# Design review: a minibinder for a Bacteriovorax stolpii protein tyrosine phosphatase

The binder covers a surface of the Bacteriovorax stolpii protein tyrosine phosphatase made mostly of loops, with exposed aromatic rings, acidic side chains and short stretches of helix. The starting design has 63 residues, arranged as two helices, a connecting loop and a C-terminal tail.

Target sequence: MKKVLFVCLGNICRSPAAEGAMVHLIKQKGLEAGFLIDSAGTSGFHEGDDPDHRMIAQAKLRNILLPSKSRPLLKSDFEKFDLIVCMDKSNFSNAKRIAEDEKHAAKLRMMTDYFQNEDLKKRFHEIPDPYYGSKKDFDLVLDLVLDACEGLLKKIHE

Starting binder sequence: QMPTLRQFLRKHARAVRRTRALYRRGQINLRAYRAQLRFLRRMRRRILREARRAGPDKLYPPH

Computed backbone of the complex, before any changes:
């Protein structure tokens, strides 16, 4: 079983979208039994909240459910998960601060490392935070995380 | 609608308490604890500035 944790700042927009996208892709391929997928935030500010309603709405248009509630990233997550995938460089830096040693720090990844689309690789070096944006920004996040989850799934399933 | 300043400040205070509890339980280390408090202080300063400019009932971001 492969255990993957997606991490952003608040755990209400980007990391719930990545979690939902990954679960959606795994289900489409009949691989559910082989994976544990979760998400967390580098800030606990939104702990207990559902995902942002705008992200829920845009994910629903693609038949992707976002069932998680926001929670903080914990030291114990570095023991539990095989990979901890960060949405931006700030998320990565903050997650690395929680990682106590090289073994744990070695689990950290950037979401953008898994892009399959060459144009996305050139254009995006982080998954942008849509929080202060419009509908187009939420749609963009879904496009980016879906492409990256395809690449991630290929890498960890093989 | 946008959250009130009061609603935001209550949520902020809760986040500070929970961050301290995580540190006490050993779920984050001192460096991470201090970084989180710095982040929460910056967030609070930003929101207070926005409340002065836009009014306490017109803040972003709402959930």
């Amino acid at each position: 079983m492969k255990k993957v944790l997606f991490v952003c700042l608040g755990n209400i927009c980007r990391s719930p979208a990545a979690e939902g996208a990954m679960v959606h892709l795994i289900k489409q391929k009949g691989l559910e039994a082989g994976f544990l997928i979760d998400s967390a935030g580098t800030s606990g500010f939104h702990e207990g909240d559902d995902p942002d309603h705008r992200m829920i709405a845009q994910a629903k248009l693609r038949n992707i459910l976002l069932p998680s509630k926001s929670r903080p990233l914990l030291k114990s997550d570095f023991e539990k998960f095989d990979l901890i995938v960060c949405m931006d460089k700030s998320n990565f830096s903050n997650a690395k601060r929680i990682a106590e040693d090289e073994k744990h720090a070695a689990k950290l990844r950037m979401m953008t490392d898994y892009f399959q689309n060459e144009d996305l690789k050139k254009r995006f070096h982080e998954i942008p935070d849509p929080y202060y944006g419009s509908k187009k920004d939420f749609d963009l996040v879904l496009d980016l995380v879906l492409d990256a989850c395809e690449g991630l799934l290929k890498k960890i399933h093989e | 609608q946008m959250p009130t300043l009061r609603q935001f400040l209550r949520k902020h205070a809760r986040a500070v308490r929970r961050t301290r509890a995580l540190y006490r339980r050993g779920q984050i280390n001192l460096r991470a604890y201090r970084a989180q408090l710095r982040f929460l202080r910056r967030m609070r300063r930003r929101i207070l500035r926005e409340a002065r400019r836009a009014g306490p009932d017109k803040l972003y971001p709402p959930h």

All structures and binding changes here come from a computational model, and none has been observed experimentally. Each design is made from, and compared with, the best one so far, called the template. Changed residues always belong to the binder.

Design 1. Proline in place of Leu22, phenylalanine in place of Gln36 and glutamate in place of Tyr60 give a large predicted loss. In the template, Leu22 in the first helix rests on target Pro72 and Leu74, Gln36 in the second meets target Ser43, and Tyr60 in the tail lies against target Tyr132. The variant has no reliable placement on the target. Proline may disrupt the helix, but the three effects cannot be separated.

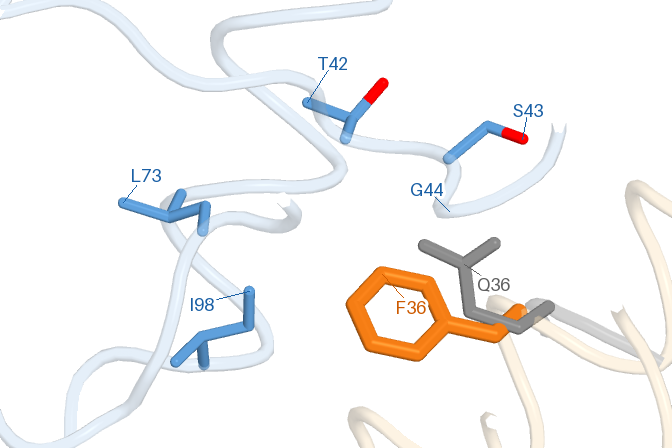
Phenylalanine in place of Gln36 near target Thr42, Ser43 and Gly44, with the old side chain gray, the new one orange and target residues blue. Only one of the repeated predictions is pictured each time, with dashes for its possible hydrogen bonds; some don't hold up in repeat predictions, and the text doesn't count them.

Design 2. With glycine in place of Ala15 in the first helix and tyrosine in place of Pro62 in the tail, the predicted effect is negative. Glycine lacks the methyl group that touched target Phe45. Tyr62 reaches target Phe45 and His46, but the backbone hydrogen bonds from positions 61 and 62 to target Tyr131 disappear, as does the bond from binder Arg46 to target Tyr132. A looser helix or a displaced tail could be responsible.

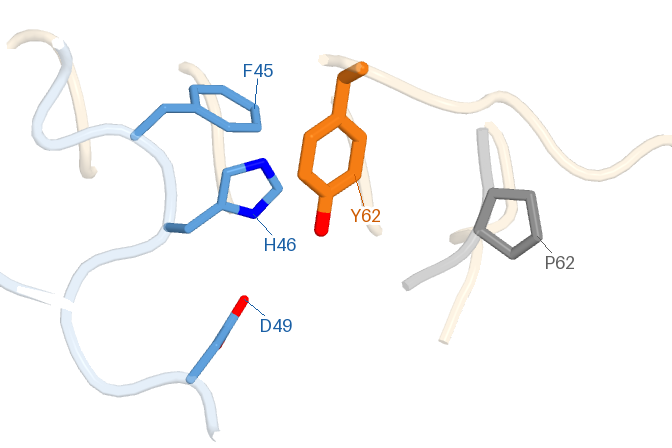
Tyrosine in place of Pro62 near target Phe45, His46 and Asp49, with the old binder laid onto the new pose.

Design 3. Asparagine in place of Arg18 leaves predicted binding about the same, and the template stays. The arginine, in the first helix, lies along target Glu47 and forms a salt bridge with it. Asparagine offers a hydrogen bond instead, which suggests that a neutral polar partner is enough for this carboxylate.

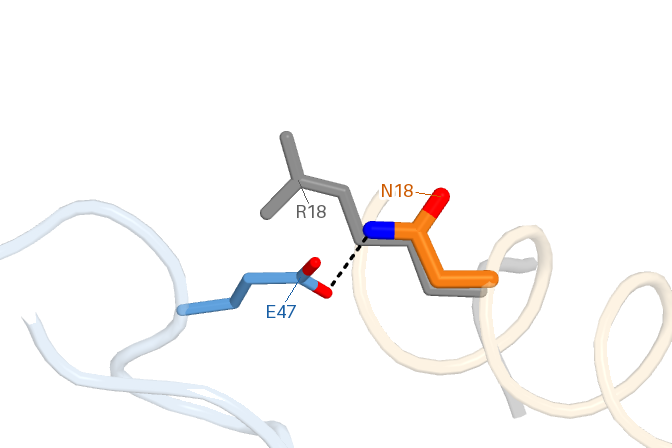
Asparagine in place of Arg18, beside target Glu47.

Design 4. Glutamate in place of Lys11, valine in place of Gln27 and alanine in place of Met43 make a far poorer predicted binder. The model cannot position it with confidence. Lys11 had touched target Phe45, hydrogen-bonded to His46 and paired with Asp49, which an acid would probably repel. Valine cannot reproduce the side-chain bonds of Gln27 to target Lys75 and Ser76, and alanine lacks the reach of Met43 toward target Phe45. No change can be blamed individually.

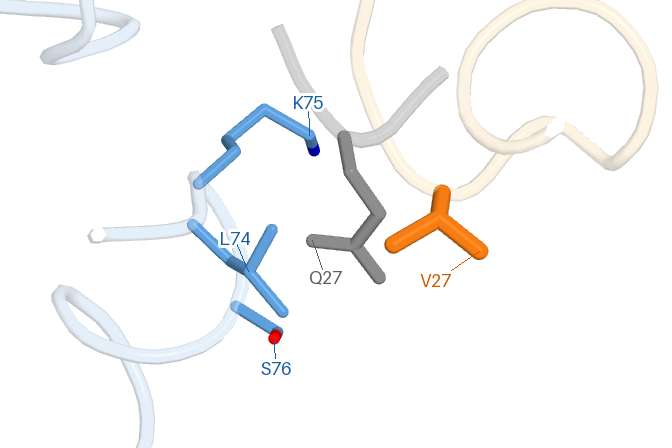
Valine in place of Gln27, near target Leu74, Lys75 and Ser76.

Design 5. Tyrosine in place of Phe8, lysine in place of Arg31 and tryptophan in place of Phe39 bring a predicted loss. Position 8 still meets target Phe45, and position 31 still meets target Arg97. Trp39, in the second helix, keeps target Leu9 and Ser43 and adds Phe45. The contacts do not account for the loss.

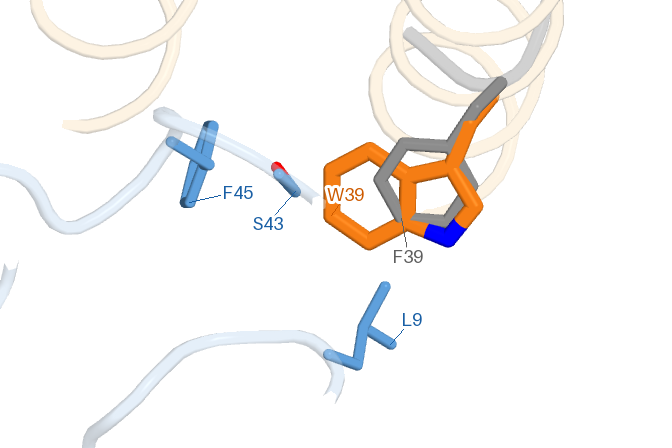
Tryptophan in place of Phe39, with target Leu9, Ser43 and Phe45.

Design 6. For histidine in place of Gln36, glycine in place of Met43 and tryptophan in place of His63, the predicted effect is strongly negative. No dependable pose emerges. Glycine removes a side chain that covered target Phe45 and may weaken the second helix. The other changes put a ring where Gln36 met target Ser43 and add bulk where His63 only grazed target Ile12 and Tyr131. Any of them could contribute.

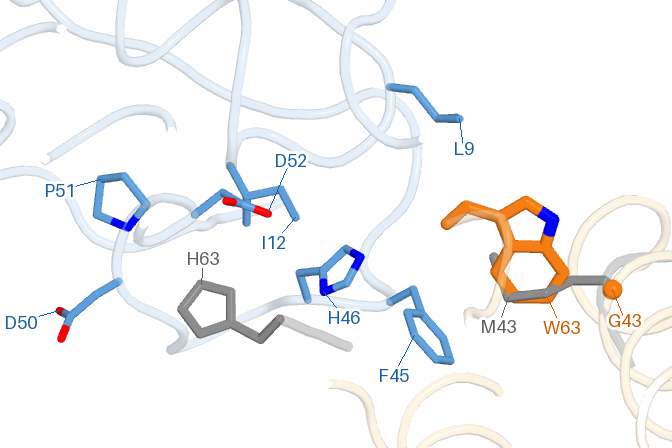
Tryptophan in place of His63 and glycine in place of Met43, laid onto the earlier design's pose near target Leu9, Ile12, Phe45 and His46.

Design 7. Glutamine in place of Tyr60 and proline in place of His63 yield a predicted gain. Gln60 keeps the contact with target Tyr132. Where histidine hardly engaged, Pro63 nestles against target Leu9, Tyr131 and Tyr132, and the backbones of residues 62 and 63 now hydrogen-bond to target His46. A compact, rigid ring plausibly suits these nonpolar surfaces, though the gain belongs to the pair. Both changes enter the template.

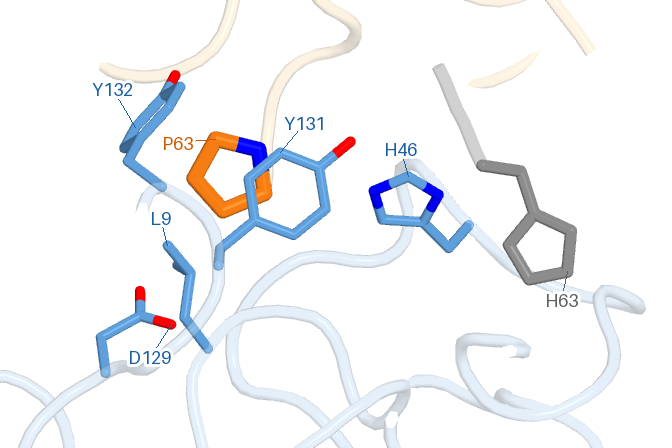
Proline in place of His63 among target Leu9, His46, Tyr131 and Tyr132, with the old binder laid onto the new pose.

Design 8. Valine in place of Phe8, arginine in place of Lys11 and methionine in place of Pro63 produce a large predicted loss. Valine has no lasting contact with target Phe45. Arg11 preserves the salt bridge to target Asp49 but hydrogen-bonds to the Phe45 backbone rather than His46. Met63 keeps the packing partners of proline without its backbone bond to target His46. Poorer cover of Phe45 is a plausible cause, but it is not isolated here.

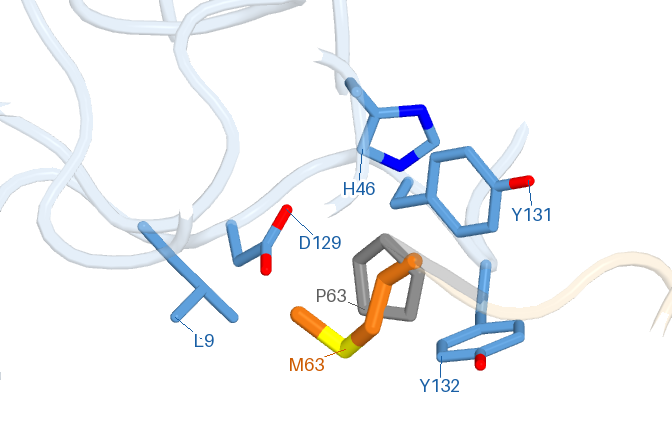
Methionine in place of Pro63, with target Leu9, His46, Tyr131 and Tyr132.

Design 9. Asparagine in place of Arg18, together with leucine in place of Phe39, makes a poorer predicted binder. Asn18 again trades the salt bridge with target Glu47 for a hydrogen bond. Leu39 touches target Ser43 but no longer Leu9, and binder Arg38 comes close to the like charge of target Arg97. Since asparagine alone was neutral on the earlier template, suspicion falls on leucine or on the combination.

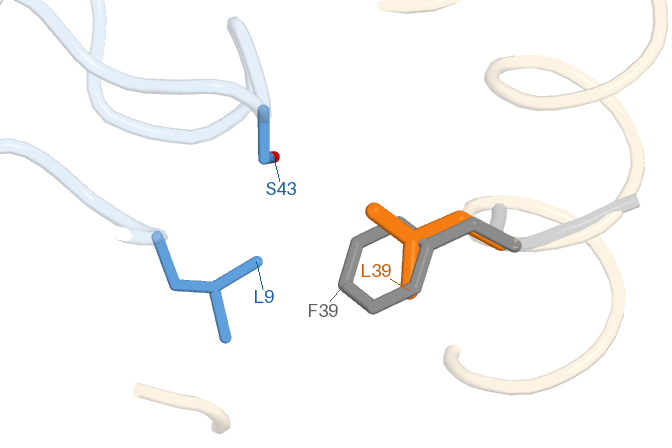
Leucine in place of Phe39, near target Leu9 and Ser43.

Design 10. With methionine in place of Pro61, the predicted effect is positive. The proline lay against target Tyr131. Methionine keeps the backbone hydrogen bond to that residue and extends to target Phe45, while binder Gln60 picks up contact with Tyr131. Flexible, nonpolar packing on Phe45 appears to outweigh the loss of backbone bonds from Pro62 to target Tyr131 and from Pro63 to target His46. Met61 is carried forward.

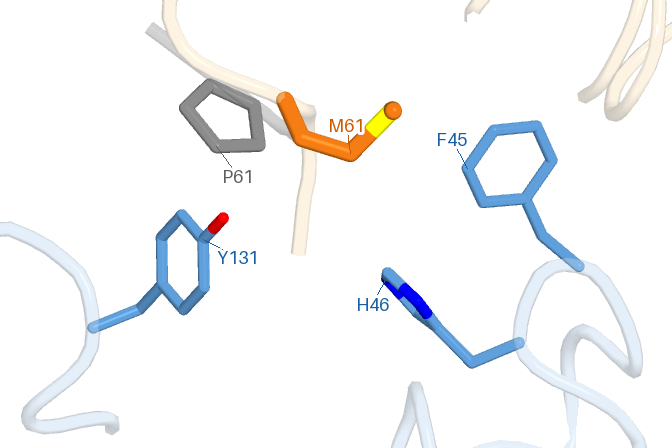
Methionine in place of Pro61, with target Phe45, His46 and Tyr131.

Design 11. Aspartate in place of Gln27 gives neither a predicted gain nor a loss, so glutamine stays. This loop position gives up packing on target Leu74 and side-chain bonds to Lys75 and Ser76, but its backbone still bonds to the Lys75 backbone. Binder Ile28 and Ala32 lose their contacts, while Arg18, Gly26 and Arg31 gain hydrogen bonds to the target. These shifts may offset one another.

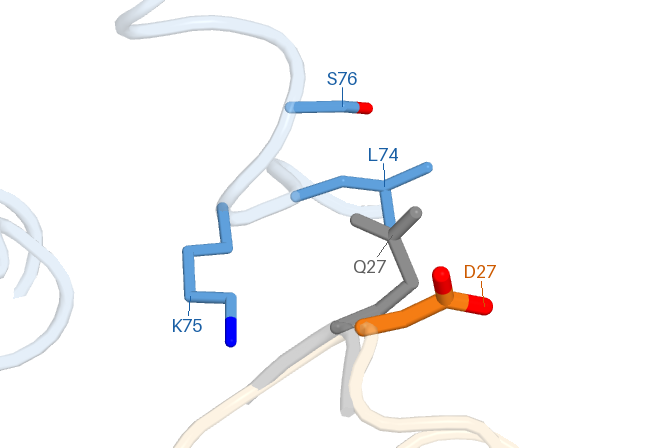
Aspartate in place of Gln27, beside target Leu74, Lys75 and Ser76.

Design 12. Histidine in place of Phe8 causes a large predicted loss. The phenylalanine, early in the first helix, sits against target Phe45. The smaller, more polar imidazole only brushes it, and binder Pro62 loses its own contact with that ring. Because this change is made alone, it is good evidence that Phe8 matters, probably by holding together a hydrophobic cluster around Phe45.

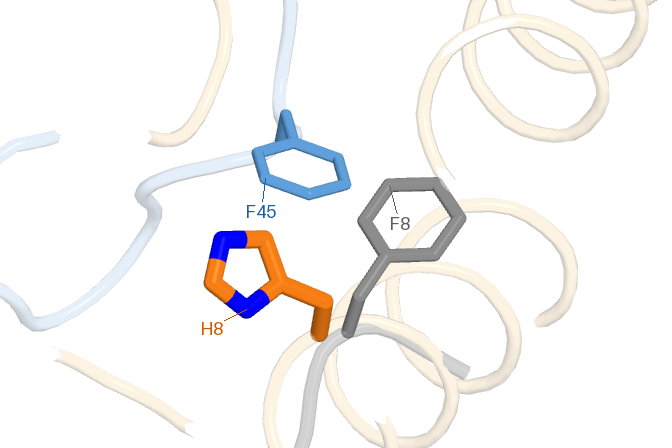
Histidine in place of Phe8, next to target Phe45.

Design 13. Phenylalanine in place of Arg18, tyrosine in place of Phe39 and phenylalanine in place of Met61 make a much poorer predicted binder. Phe18 lies on target Glu47 and Pro72 with no salt bridge, while Tyr39 retains target Leu9 and Ser43. Phe61 keeps its backbone bond to target Tyr131 but misses Phe45. Binder Lys11 also loses its bond to target His46, and Gln27 loosens its hold. The rigid rings may fit less well than the flexible chains at 18 and 61, though individual shares are unknown.

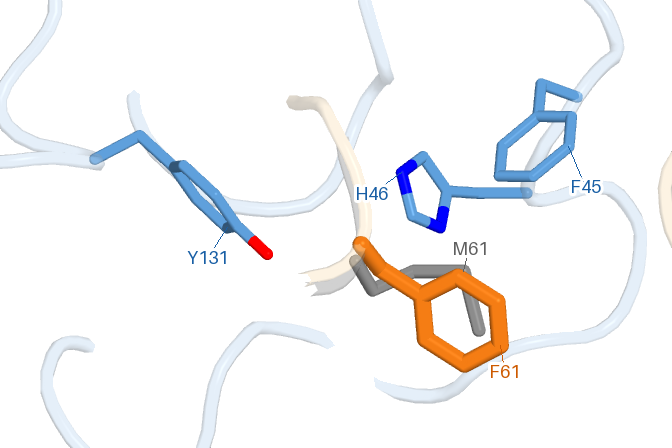
Phenylalanine in place of Met61, near target Phe45, His46 and Tyr131.

Design 14. Histidine in place of Gln27 and threonine in place of Gln36 have essentially no predicted effect and are not kept. Like aspartate, His27 retains only the backbone bond to target Lys75, and binder Gly26 adds another. Thr36 scarcely reaches target Thr42 and Ser43, where glutamine packed and bonded to the Ser43 backbone. Neither glutamine side chain seems essential.

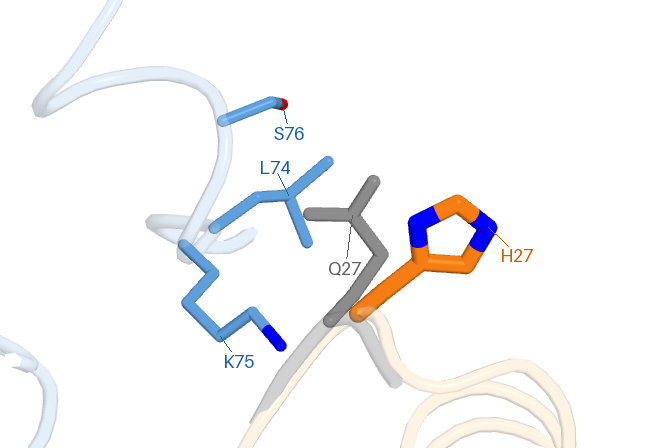
Histidine in place of Gln27, with target Leu74, Lys75 and Ser76.

Design 15. With asparagine in place of Arg18 and glutamine in place of Phe39, predicted binding is about level, and the template stands. Asn18 hydrogen-bonds to target Glu47 as before, and Gln39 only skims target Leu9 and Ser43. Close packing at 39 therefore looks dispensable here, so the lost Leu9 contact is an incomplete explanation for design 9, although the templates differ.

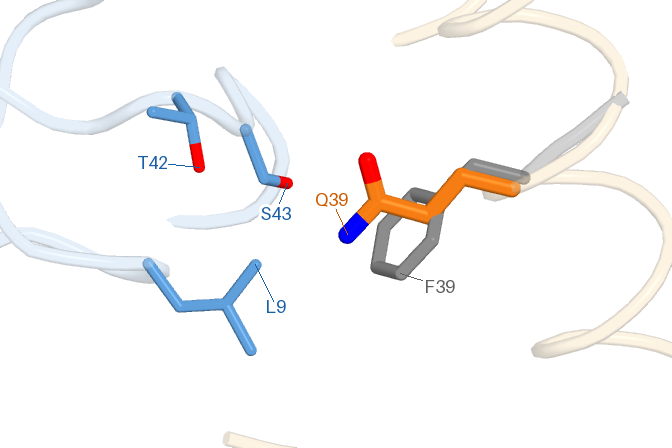
Glutamine in place of Phe39, near target Leu9, Thr42 and Ser43.

Design 16. Tryptophan in place of Arg18 results in a predicted loss. The indole lies against target Glu47 and reaches Pro72, but forms neither the salt bridge of arginine nor the hydrogen bond of asparagine. The likely cost is covering a carboxylate without giving it a polar partner, which also fits the phenylalanine in design 13.

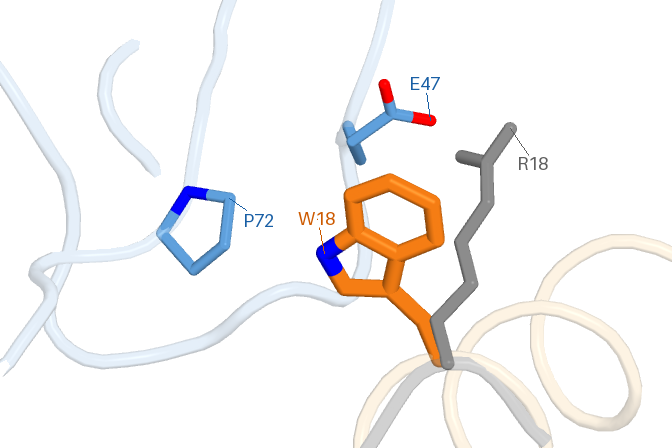
Tryptophan in place of Arg18, with target Glu47 and Pro72.

Design 17. The predicted effect of methionine in place of Gln36, valine in place of Arg46 and leucine in place of Pro62 is negative. Met36 touches target Ser43 without the hydrogen bond, and Val46 gives up a marginal contact with target Tyr132. Leu62 keeps the backbone bond to target His46 but leaves Phe45 for Tyr132. Binder Gln27 sheds hydrogen bonds while Gly26 and Arg31 gain some. Reduced cover of Phe45 is one possible cause.

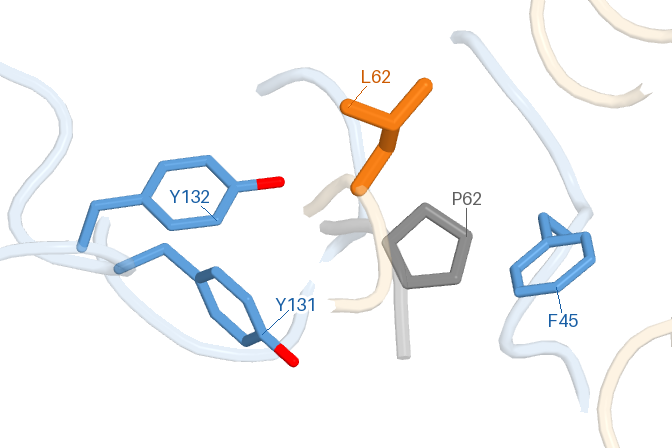
Leucine in place of Pro62, with target Phe45, Tyr131 and Tyr132.

Design 18. Tyrosine in place of Leu40, alanine in place of Arg42 and asparagine in place of Ala54, all in the second helix, make a better predicted binder. Leucine had little contact with target Phe45, whereas Tyr40 packs against it and hydrogen-bonds to the backbone of target Gly44 and Phe45. Positions 42 and 54 make no consistent target contact before or after. Tyrosine is the likeliest source of the gain, though it is not tested alone. All three changes are kept.

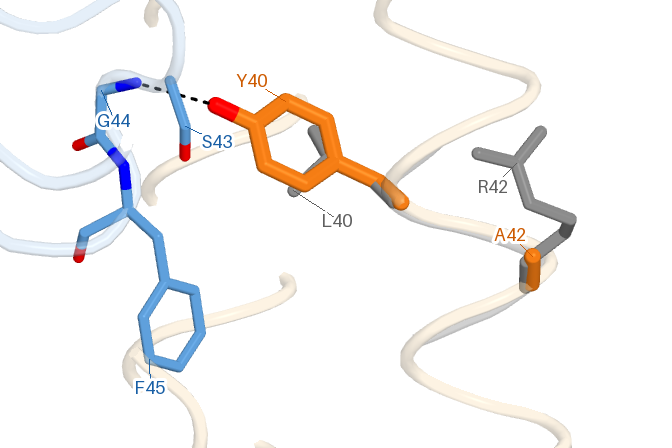
Tyrosine in place of Leu40 and alanine in place of Arg42, with target Ser43, Gly44 and Phe45.

Design 18 is the best overall, a far better predicted binder than the start, with a confidently modelled interface. It carries Tyr40, Ala42, Asn54, Gln60, Met61 and Pro63.

Final binder sequence: QMPTLRQFLRKHARAVRRTRALYRRGQINLRAYRAQLRFYRAMRRRILREARRNGPDKLQMPP

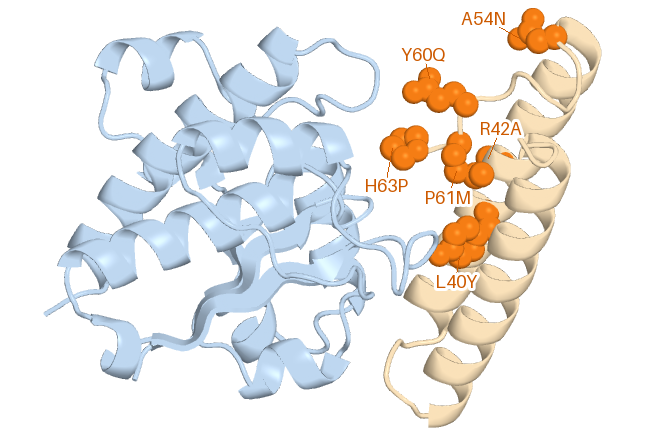
The whole final complex, with the target pale blue, the binder pale orange and side chains that differ from the start as orange spheres.

Above all, the predictions favor enclosing target Phe45, which binder Phe8, Lys11, Ala15, Tyr40, Met43, Met61 and Pro62 surround. The firmest evidence supports phenylalanine at 8 and a flexible nonpolar chain at 61. At 40, a ring that can also hydrogen-bond to the target backbone appears useful. The favored tail runs from Gln60 to Pro63, following target Tyr131 and Tyr132 and ending with a compact ring against Leu9.

The target's acids appear to want polar partners: a positive side chain at 11 for Asp49, and arginine or asparagine at 18 for Glu47. Binder Leu22 and residues 27 to 35 extend the interface toward target Leu74, Lys75 and Arg97. Position 27 tolerates aspartate or histidine with its backbone bond intact, and 36 and 39 accept threonine and glutamine in the combinations tried.

The predictions argue against a smaller, more polar ring at 8 and a bulky aromatic at 18. Proline or glycine in the helices, an acid at 11, a shortened side chain at 43 and replacement of Pro62 are also best avoided, though each appears only alongside other changes.